# Side-chain changes in a minibinder against a YdaT family protein

A phenylalanine sits on a helix of the target, a toxin YdaT family protein from Enterobacteriaceae, amid methionine, leucine and isoleucine side chains. Together they form a hydrophobic patch with a largely acidic rim, across which a 64-residue minibinder lays two helices. All structures and binding effects here are predicted by computation, and none was measured.

Target sequence: MQSLAYQQSNNNLQRAVRFESHIKTTQVDDHANLCSAVRCWANEMGGQLFVAMIVADAWREMSGEGIEISAEPLVWRTKLFRWLDNRNNSPDARANIVRLRPAILGQMPDVIKRRFGYEAEPTEAELVAAAIKECSEAHQAKLLGSPVHKLEKEVREAAESVLRFLPADSLGVVLNSLMAMIPQVM

Starting binder: SELRRRYDRAKAEHEKAFERKQRLKAAGELTPELARQFERIFRIYAAEMRELWQRIRREEERRR

Backbone model:
């Protein structure tokens, strides 16, 4: 049997090198990376027109300026993807996509954003894992008899991590209930 | 006829989106996030079809 530790070490190094290379590539030529992400998104939706319409709707919702969105959906779809492809290396096409970037990324599914190196909302699993970690740290701080300021910090972080499970509508109700628990004599 | 063609296209795209959503659902590949995007698409096309239909009716009434 060949050393498993050597293979795991090589995989970790390769993974680290790929991560650094991906970051540098994204920062240097984000246009091409964004195009790939949008095409992946269009594949999942089953059509470029669906994505183009969502982007147009999002751009209008944010009151975006400086981009003329054609009233004809097919013309708009063609224009958007021509700018994304940018086969002629047009600075105007790049500038238009830079302007649209918030609308594009604001609507892009988180799974695709993660795949292409964009910031995304944490997954359910990531939220739970963070809460387990923060709650364990609060328990440890209590068991070790930590100073009050450190215990307060760890308890606050643990509470915040669990409260992030709640939708915004529920958070206010739970916070009000917790406030009612505060002893008057303390 | 121009309005009718635009209406027919919006209806066809709405049907295409519905079929795609149903295929993803049957395959167990319809995440809640993706489902919300199809709901947005349905809202967009429904609004477009309603607007076009109203314009078509106004044109037909002017011809009477």
């Amino acid at each position: 049997m060949q050393s498993l530790a050597y293979q795991q070490s090589n995989n970790n190094l390769q993974r680290a090198v790929r991560f650094e290379s991906h970051i540098k590539t994204t920062q240097v030529d984000d246009h091409a990376n964004l195009c790939s992400a949008v095409r992946c998104w269009a594949n999942e939706m089953g059509g470029q027109l669906f994505v183009a319409m969502i982007v147009a709707d999002a751009w209008r919702e944010m009151s975006g300026e400086g981009i003329e969105i054609s009233a004809e959906p097919l013309v708009w779809r063609t224009k958007l993807f021509r700018w994304l492809d940018n086969r002629n290396n047009s600075p105007d096409a790049r500038a238009n996509i830079v302007r649209l970037r918030p609308a594009i990324l604001g609507q892009m599914p988180d799974v695709i954003k993660r795949r292409f190196g964009y910031e995304a909302e944490p997954t359910e699993a990531e939220l739970v894992a963070a809460a387990i970690k923060e709650c364990s740290e609060a328990h440890q701080a209590k068991l070790l008899g930590s100073p009050v300021h450190k215990l307060e910090k760890e308890v606050r972080e643990a509470a915040e991590s669990v409260l992030r499970f709640l939708p915004a509508d529920s958070l206010g109700v739970v916070l009000n209930s917790l406030m009612a628990m505060i002893p008057q004599v303390m | 006829s121009e309005l009718r063609r635009r209406y027919d296209r919006a209806k066809a795209e709405h049907e295409k989106a519905f079929e795609r959503k149903q295929r993803l659902k049957a395959a167990g590949e319809l995440t809640p996030e993706l489902a919300r995007q199809f709901e947005r698409i349905f809202r967009i096309y429904a609004a477009e079809m309603r607007e076009l239909w109203q314009r078509i009716r106004r044109e037909e009434e002017r011809r009477r």

That phenylalanine is target Phe50, initially contacted by Lys16 and Ala17 of the binder's first helix and Ile41 and Tyr45 of its second. Residues below belong to the binder unless assigned to the target. Each mutant is compared with the parent sequence, meaning the best design up to that point.

## Leucine in place of Ile44

With leucine in place of Ile44, the modelled interface improves. Both isomers lie against target Met53 and Asp57 from the second helix, but now Arg40 also packs against target Asp57, and Tyr45 against target Met53. Moving the branch away from the backbone may let these neighbours settle closer. Leu44 is carried forward.

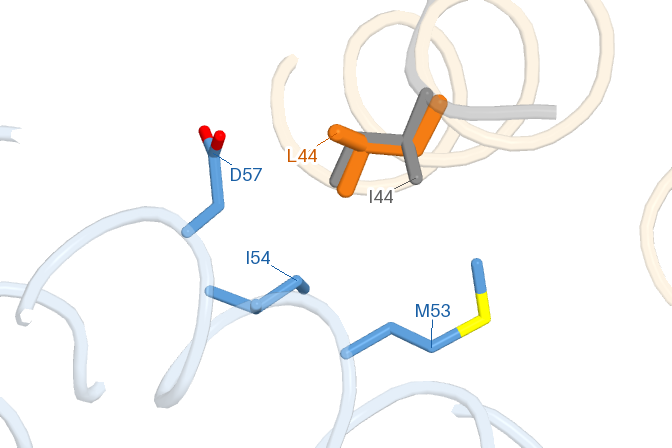
Leucine (orange) in place of Ile44 (gray), with target Met53, Ile54 and Asp57 in blue. Dashes in these pictures mark polar contacts in a single prediction; the text follows the consensus of the predictions, so the two can differ.

## Arginine in place of Glu51

Arginine in place of Glu51 is predicted to be harmless, with no gain. Neither side chain makes a lasting target contact from this part of the second helix, which probably explains why reversing the charge matters so little. The parent sequence keeps Glu51.

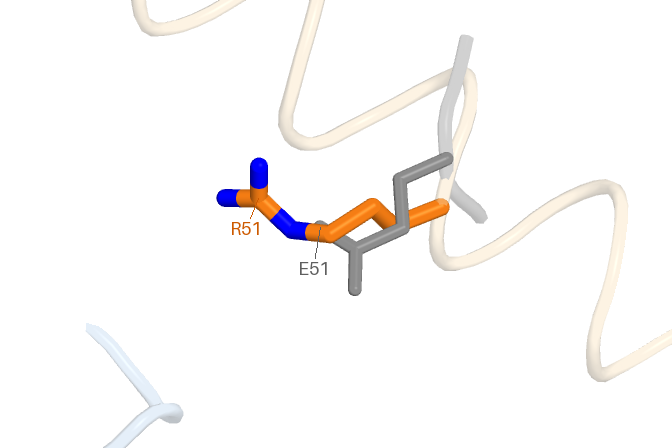
Arginine in place of Glu51, with no target residue near enough to draw.

## Glutamates in place of Leu34 and Gln37

Glutamates in place of Leu34 and Gln37 are expected to reduce affinity sharply. Leu34 only grazes the target, but Gln37 hydrogen-bonds to target Trp41 and the backbone of target Gln107, amid hydrophobic side chains. Neither glutamate holds a contact, and the binder sits differently. Burying negative charge here is plausibly costly, though the two mutations cannot be separated. Both are dropped.

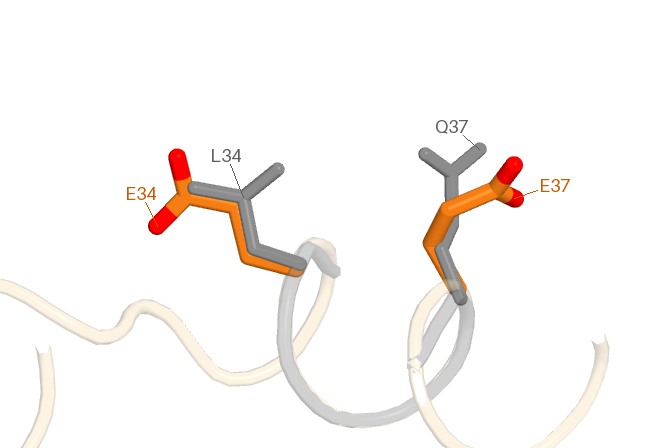
Glutamates in place of Leu34 and Gln37, with the old binder overlaid on the new pose and no target residue within drawing range.

## Tyrosines in place of Arg9 and Glu33

The mutant with tyrosines in place of Arg9 and Glu33 is computed to be highly unfavorable. In the parent sequence, Arg9 forms a salt bridge with target Glu72, while Glu33 meets the target loop at Pro109 and Asp110. The mutant adopts another pose, with Tyr9 brushing target Gln48 and Arg77, and Tyr33 brushing target Ile54 and Asp57. The lost loop contacts may help orient the helices. Neither tyrosine is kept.

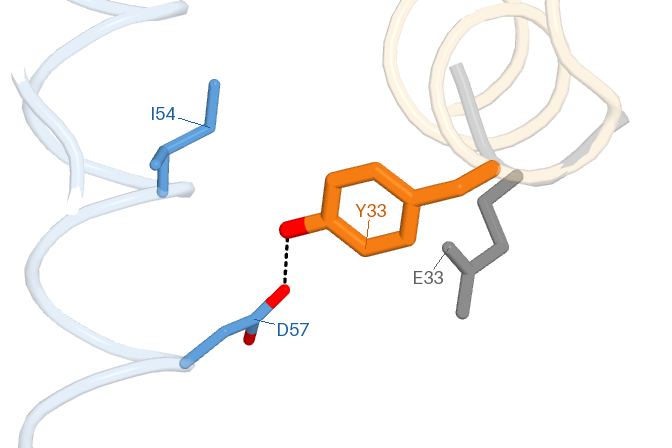
Tyrosine in place of Glu33 near target Ile54 and Asp57, with the old binder overlaid on the new pose.

## Tyrosine in place of Phe38

Tyrosine in place of Phe38 is predicted to be harmful. This second-helix ring still rests on target Met45 and adds a hydrogen bond to its backbone, but Lys16 loses its packing against target Phe50. The new bond may not repay the cost of taking a hydroxyl out of water. Phe38 stays.

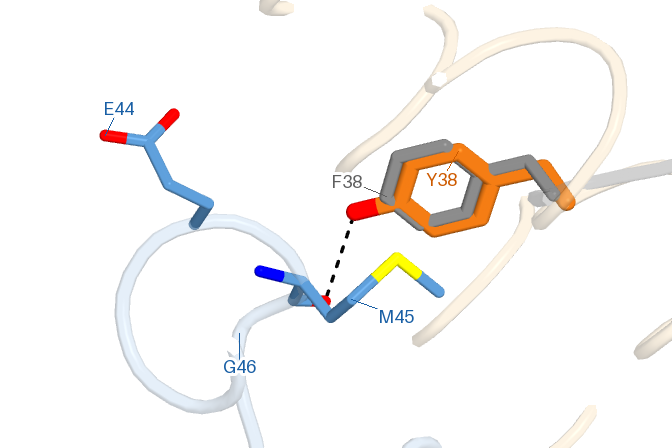
Tyrosine in place of Phe38, beside target Glu44, Met45 and Gly46.

## Methionine in place of Ile41, arginine in place of Tyr45

With methionine in place of Ile41 and arginine in place of Tyr45, the modelled interface deteriorates badly. Both original residues cover target Phe50, with Ile41 also reaching target Ile54 and Tyr45 reaching target Met53. The mutant cannot be placed reliably. A charge on the hydrophobic patch is a plausible cause, but the methionine may contribute. The parent sequence stands.

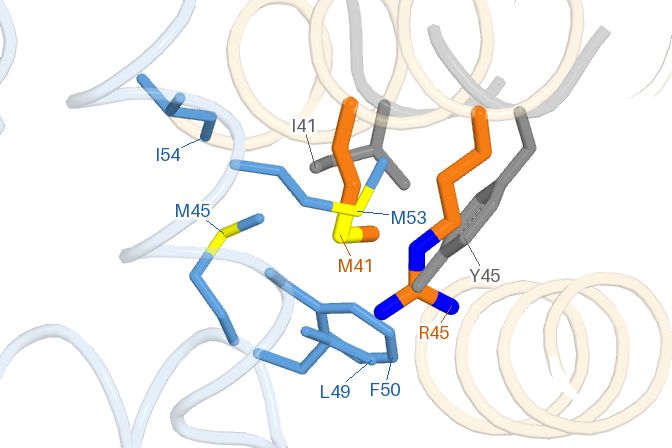
Methionine in place of Ile41 and arginine in place of Tyr45, superimposed on the earlier pose with target Met45, Leu49, Phe50, Met53 and Ile54.

## Isoleucine in place of Ala17, arginine in place of Phe38

Combining isoleucine in place of Ala17 with arginine in place of Phe38 is predicted to be severely damaging. Ala17 lies against target Phe50 and Phe38 against target Met45, whereas the mutant has no dependable binding arrangement. Crowding at position 17, charge at position 38, or both could be responsible. The pair is discarded.

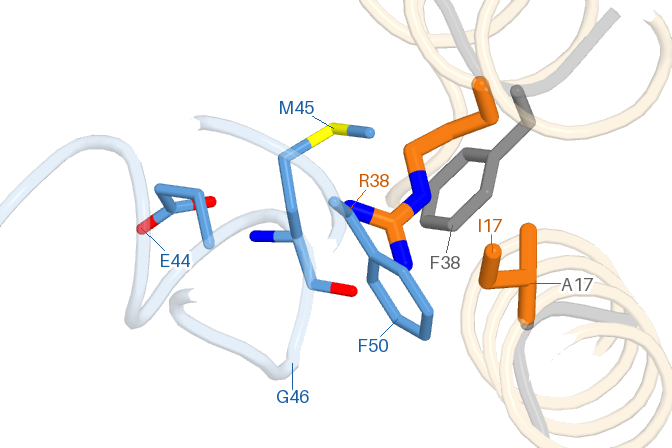
Isoleucine in place of Ala17 and arginine in place of Phe38, superimposed on the earlier pose with target Glu44, Met45, Gly46 and Phe50.

## Isoleucine in place of Ala10

Isoleucine in place of Ala10 is expected to enhance affinity. The alanine, on the first helix, has no stable target contact, and the isoleucine just reaches target Leu49. Elsewhere Arg20 gains packing against target Glu44 and Leu34 against target Met45, while other packing is lost and Arg9 exchanges its salt bridge for proximity to the like-charged target Arg77. These mixed changes do not clearly explain the gain. Ile10 joins the parent sequence.

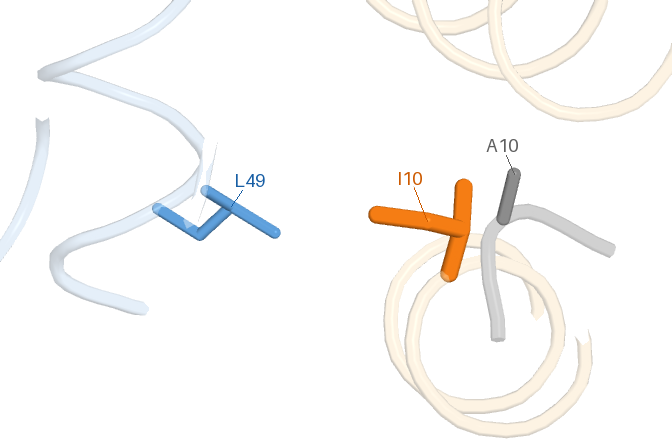
Isoleucine in place of Ala10, next to target Leu49.

## Arginine in place of Lys16, alanine in place of Ile41

Arginine in place of Lys16 with alanine in place of Ile41 is predicted to be tolerated, leaving affinity about unchanged. Position 16 loses a hydrogen bond to the backbone of target Gly46, and position 41 keeps target Phe50 but lets go of target Ile54. New salt bridges, from Glu13 to target Arg77 and from Arg20 to target Glu44, may compensate. This mutant is not carried forward.

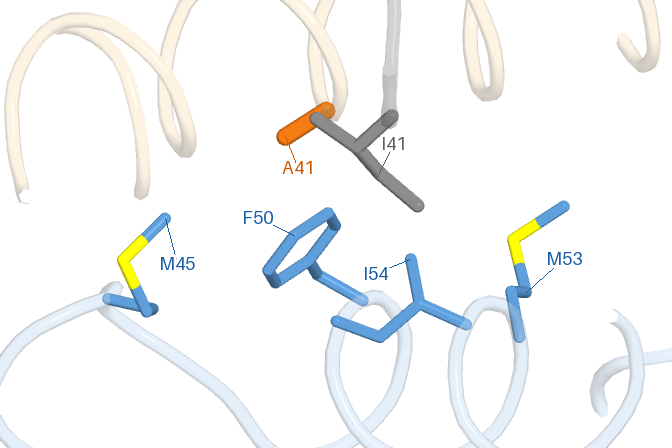
Alanine in place of Ile41, among target Met45, Phe50, Met53 and Ile54.

## Phenylalanine in place of Gln37

Phenylalanine in place of Gln37 is computed to be strongly unfavorable. The glutamine nestles against target Trp41, Met45 and Phe50 while hydrogen-bonding to target Trp41 and Gln107. A phenyl ring cannot make those bonds and may be too bulky, and no trustworthy pose emerges. Gln37 is retained.

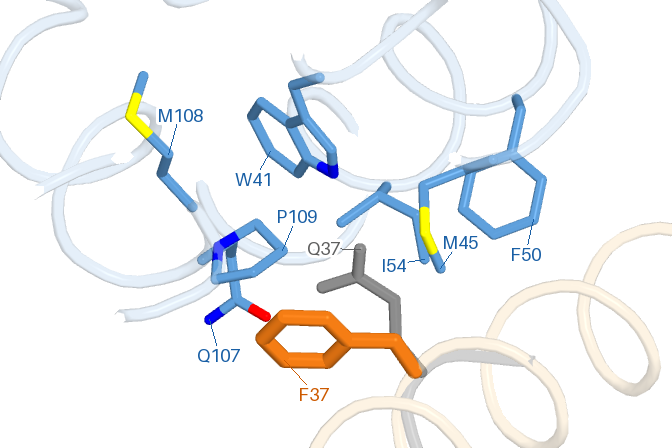
Phenylalanine in place of Gln37, superimposed on the earlier pose with target Trp41, Met45, Phe50, Ile54, Gln107, Met108 and Pro109.

## Serine in place of Arg20

With serine in place of Arg20, the modelled interface deteriorates. The arginine reaches from the first helix to hydrogen-bond with the backbone of target Asn43 and Glu44, at a helix end. Serine bonds to the backbone of target Met45 instead, and Arg40 and Leu44 each lose some packing. A long, positive side chain probably suits the exposed carbonyls better, and Arg20 remains.

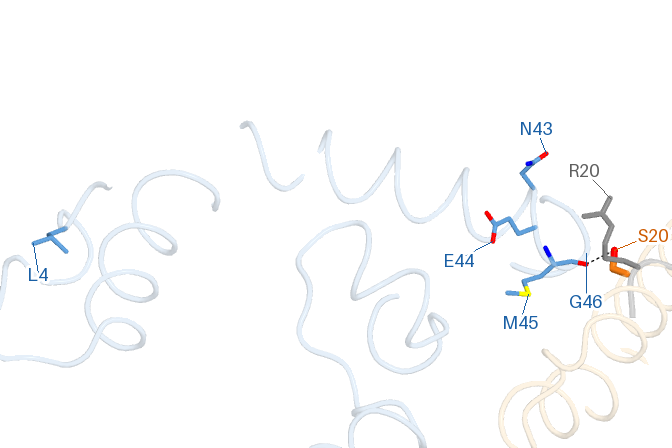
Serine in place of Arg20, with target Leu4, Asn43, Glu44, Met45 and Gly46.

## Valine in place of Phe38

Valine in place of Phe38 is expected to reduce affinity greatly. In the current parent sequence the ring spans target Met45 and Phe50, and with valine the binder's placement becomes uncertain. Valine is probably too short to bridge them. Taken with the tyrosine mutant, this suggests a need for both size and nonpolar character, so Phe38 is kept.

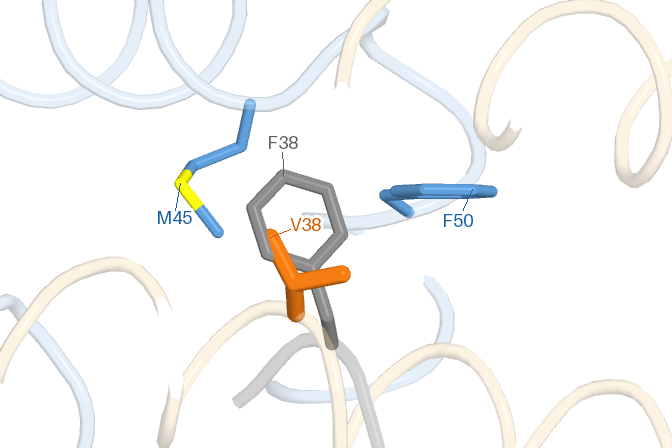
Valine in place of Phe38, with target Met45 and Phe50.

## Alanine in place of Leu44

Alanine in place of Leu44 is predicted to be very harmful. Leucine covers target Met53, Ile54 and Asp57, a stretch of helix that a methyl group presumably cannot fill, and the mutant yields no convincing complex. Leu44 stays in the parent sequence.

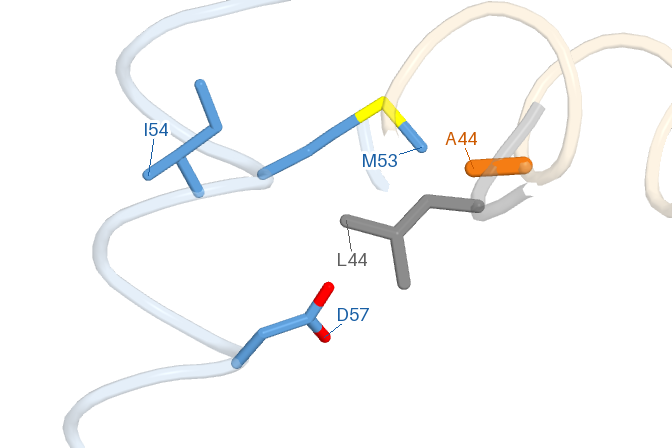
Alanine in place of Leu44, with target Met53, Ile54 and Asp57.

## Methionine in place of Leu34, alanine in place of Ile41

Methionine in place of Leu34 together with alanine in place of Ile41 is predicted to be advantageous. Met34 keeps the leucine's contact with target Met45 but not with target Pro109. Ala41 touches target Phe50 and Ile54 as isoleucine does, while Ala17 loses contact with target Phe50. The contacts offer no clear explanation, and neither mutation is tested alone. Both enter the parent sequence.

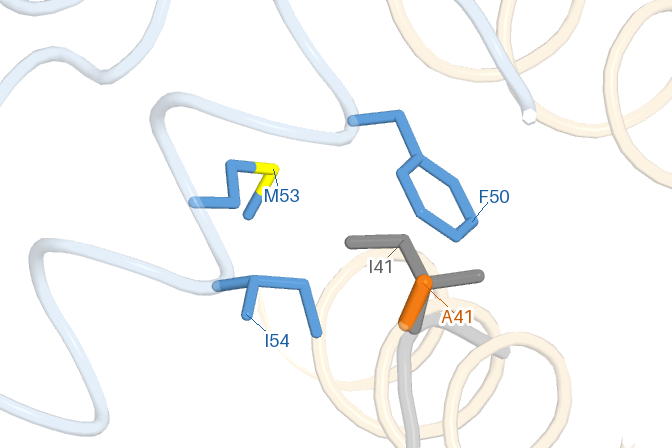
Alanine in place of Ile41, facing target Phe50, Met53 and Ile54.

## Leucine in place of Ala41

With leucine in place of Ala41, the modelled interface deteriorates markedly. Leucine keeps target Phe50 but trades target Ile54 for target Met53, and Gln37 loses its packing against target Met45 and Ile54. Since isoleucine fits here in earlier designs, shape is a likelier cause than volume alone. Ala41 is retained.

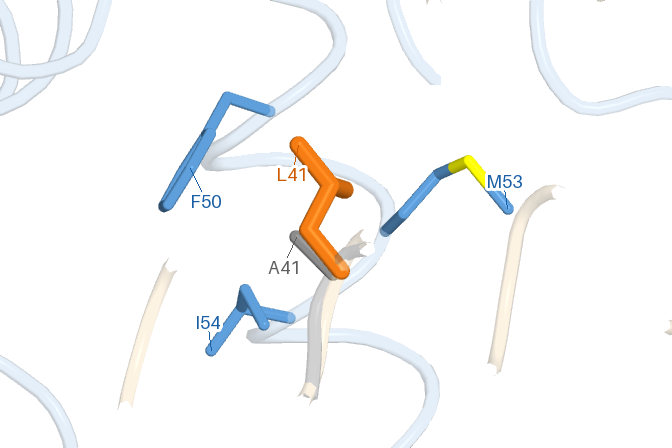
Leucine in place of Ala41, facing target Phe50, Met53 and Ile54.

## Glutamate in place of Arg36

Glutamate in place of Arg36 is computed to be neutral. Although adjacent to Gln37, neither side chain engages the target consistently, probably because the helical turn directs it toward solvent. The parent sequence is unchanged.

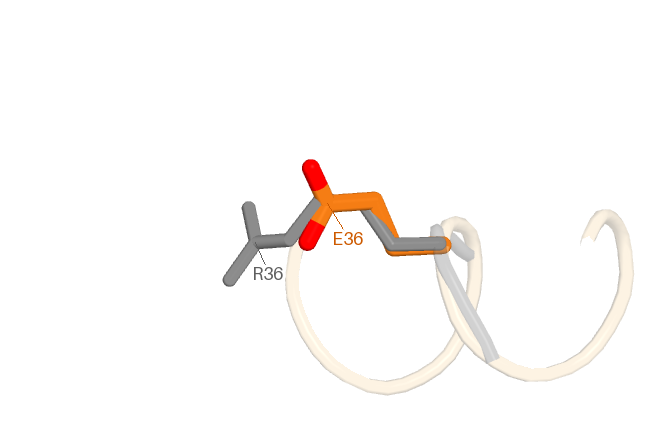
Glutamate in place of Arg36, with no target residue close enough to show.

## Alanine in place of Tyr45

Alanine in place of Tyr45 is predicted to be highly damaging. Tyrosine lies across target Leu49, Phe50 and Met53 and hydrogen-bonds to the backbone of target Phe50. Alanine retains only packing against that phenylalanine, which Gln37 and Phe38 cease to touch as Glu13 and Ala17 gain contact. The ring thus seems to help seat the second helix. Tyr45 stays.

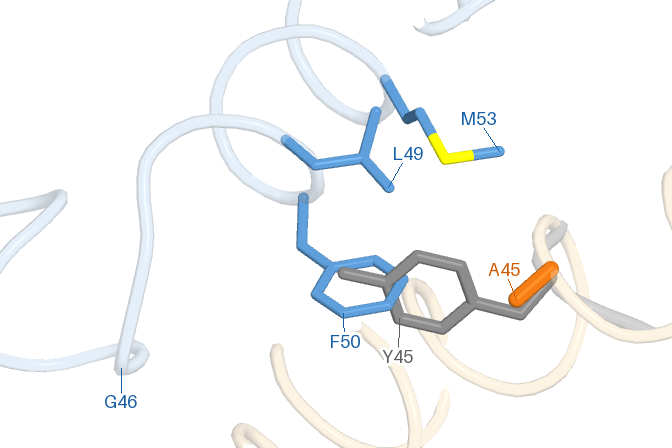
Alanine in place of Tyr45, with target Gly46, Leu49, Phe50 and Met53.

## The resulting design and what the target wants

The best design has isoleucine in place of Ala10, methionine in place of Leu34, alanine in place of Ile41 and leucine in place of Ile44. Its interface is modelled with confidence and is computed to be far more favorable than the starting one.

Final binder: SELRRRYDRIKAEHEKAFERKQRLKAAGELTPEMARQFERAFRLYAAEMRELWQRIRREEERRR

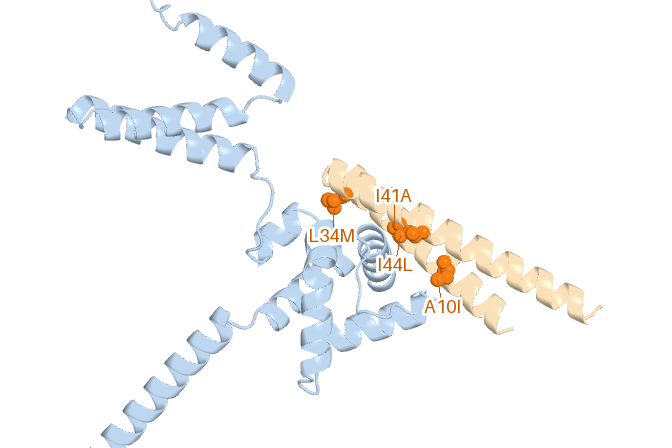
The final complex, with the target pale blue, the binder pale orange and the side chains that differ from the start as orange spheres.

The predictions favor a second helix that covers target Met45, Phe50, Met53 and Ile54 with closely fitted side chains: phenylalanine at 38, leucine at 44 and tyrosine at 45, with alanine at 41 paired with methionine at 34. They also favor two polar anchors, glutamine at 37 for target Trp41 and Gln107, and arginine at 20 for the backbone around target Glu44. At the edge, isoleucine is preferred to alanine at 10, where it finally rests on target Leu74. Arg40 pairs with target Asp57 and Glu61 in the model, though no mutant tests it.

The predictions argue against shrinking residues 20, 38, 44 or 45, adding a hydroxyl to the ring at 38, or placing phenylalanine at 37 or leucine at 41. Double mutants that bring charge onto the hydrophobic patch, or put tyrosines at both 9 and 33, are also computed to be strongly unfavorable. Charge reversal at 36 or 51, away from the contact surface, is expected to make little difference.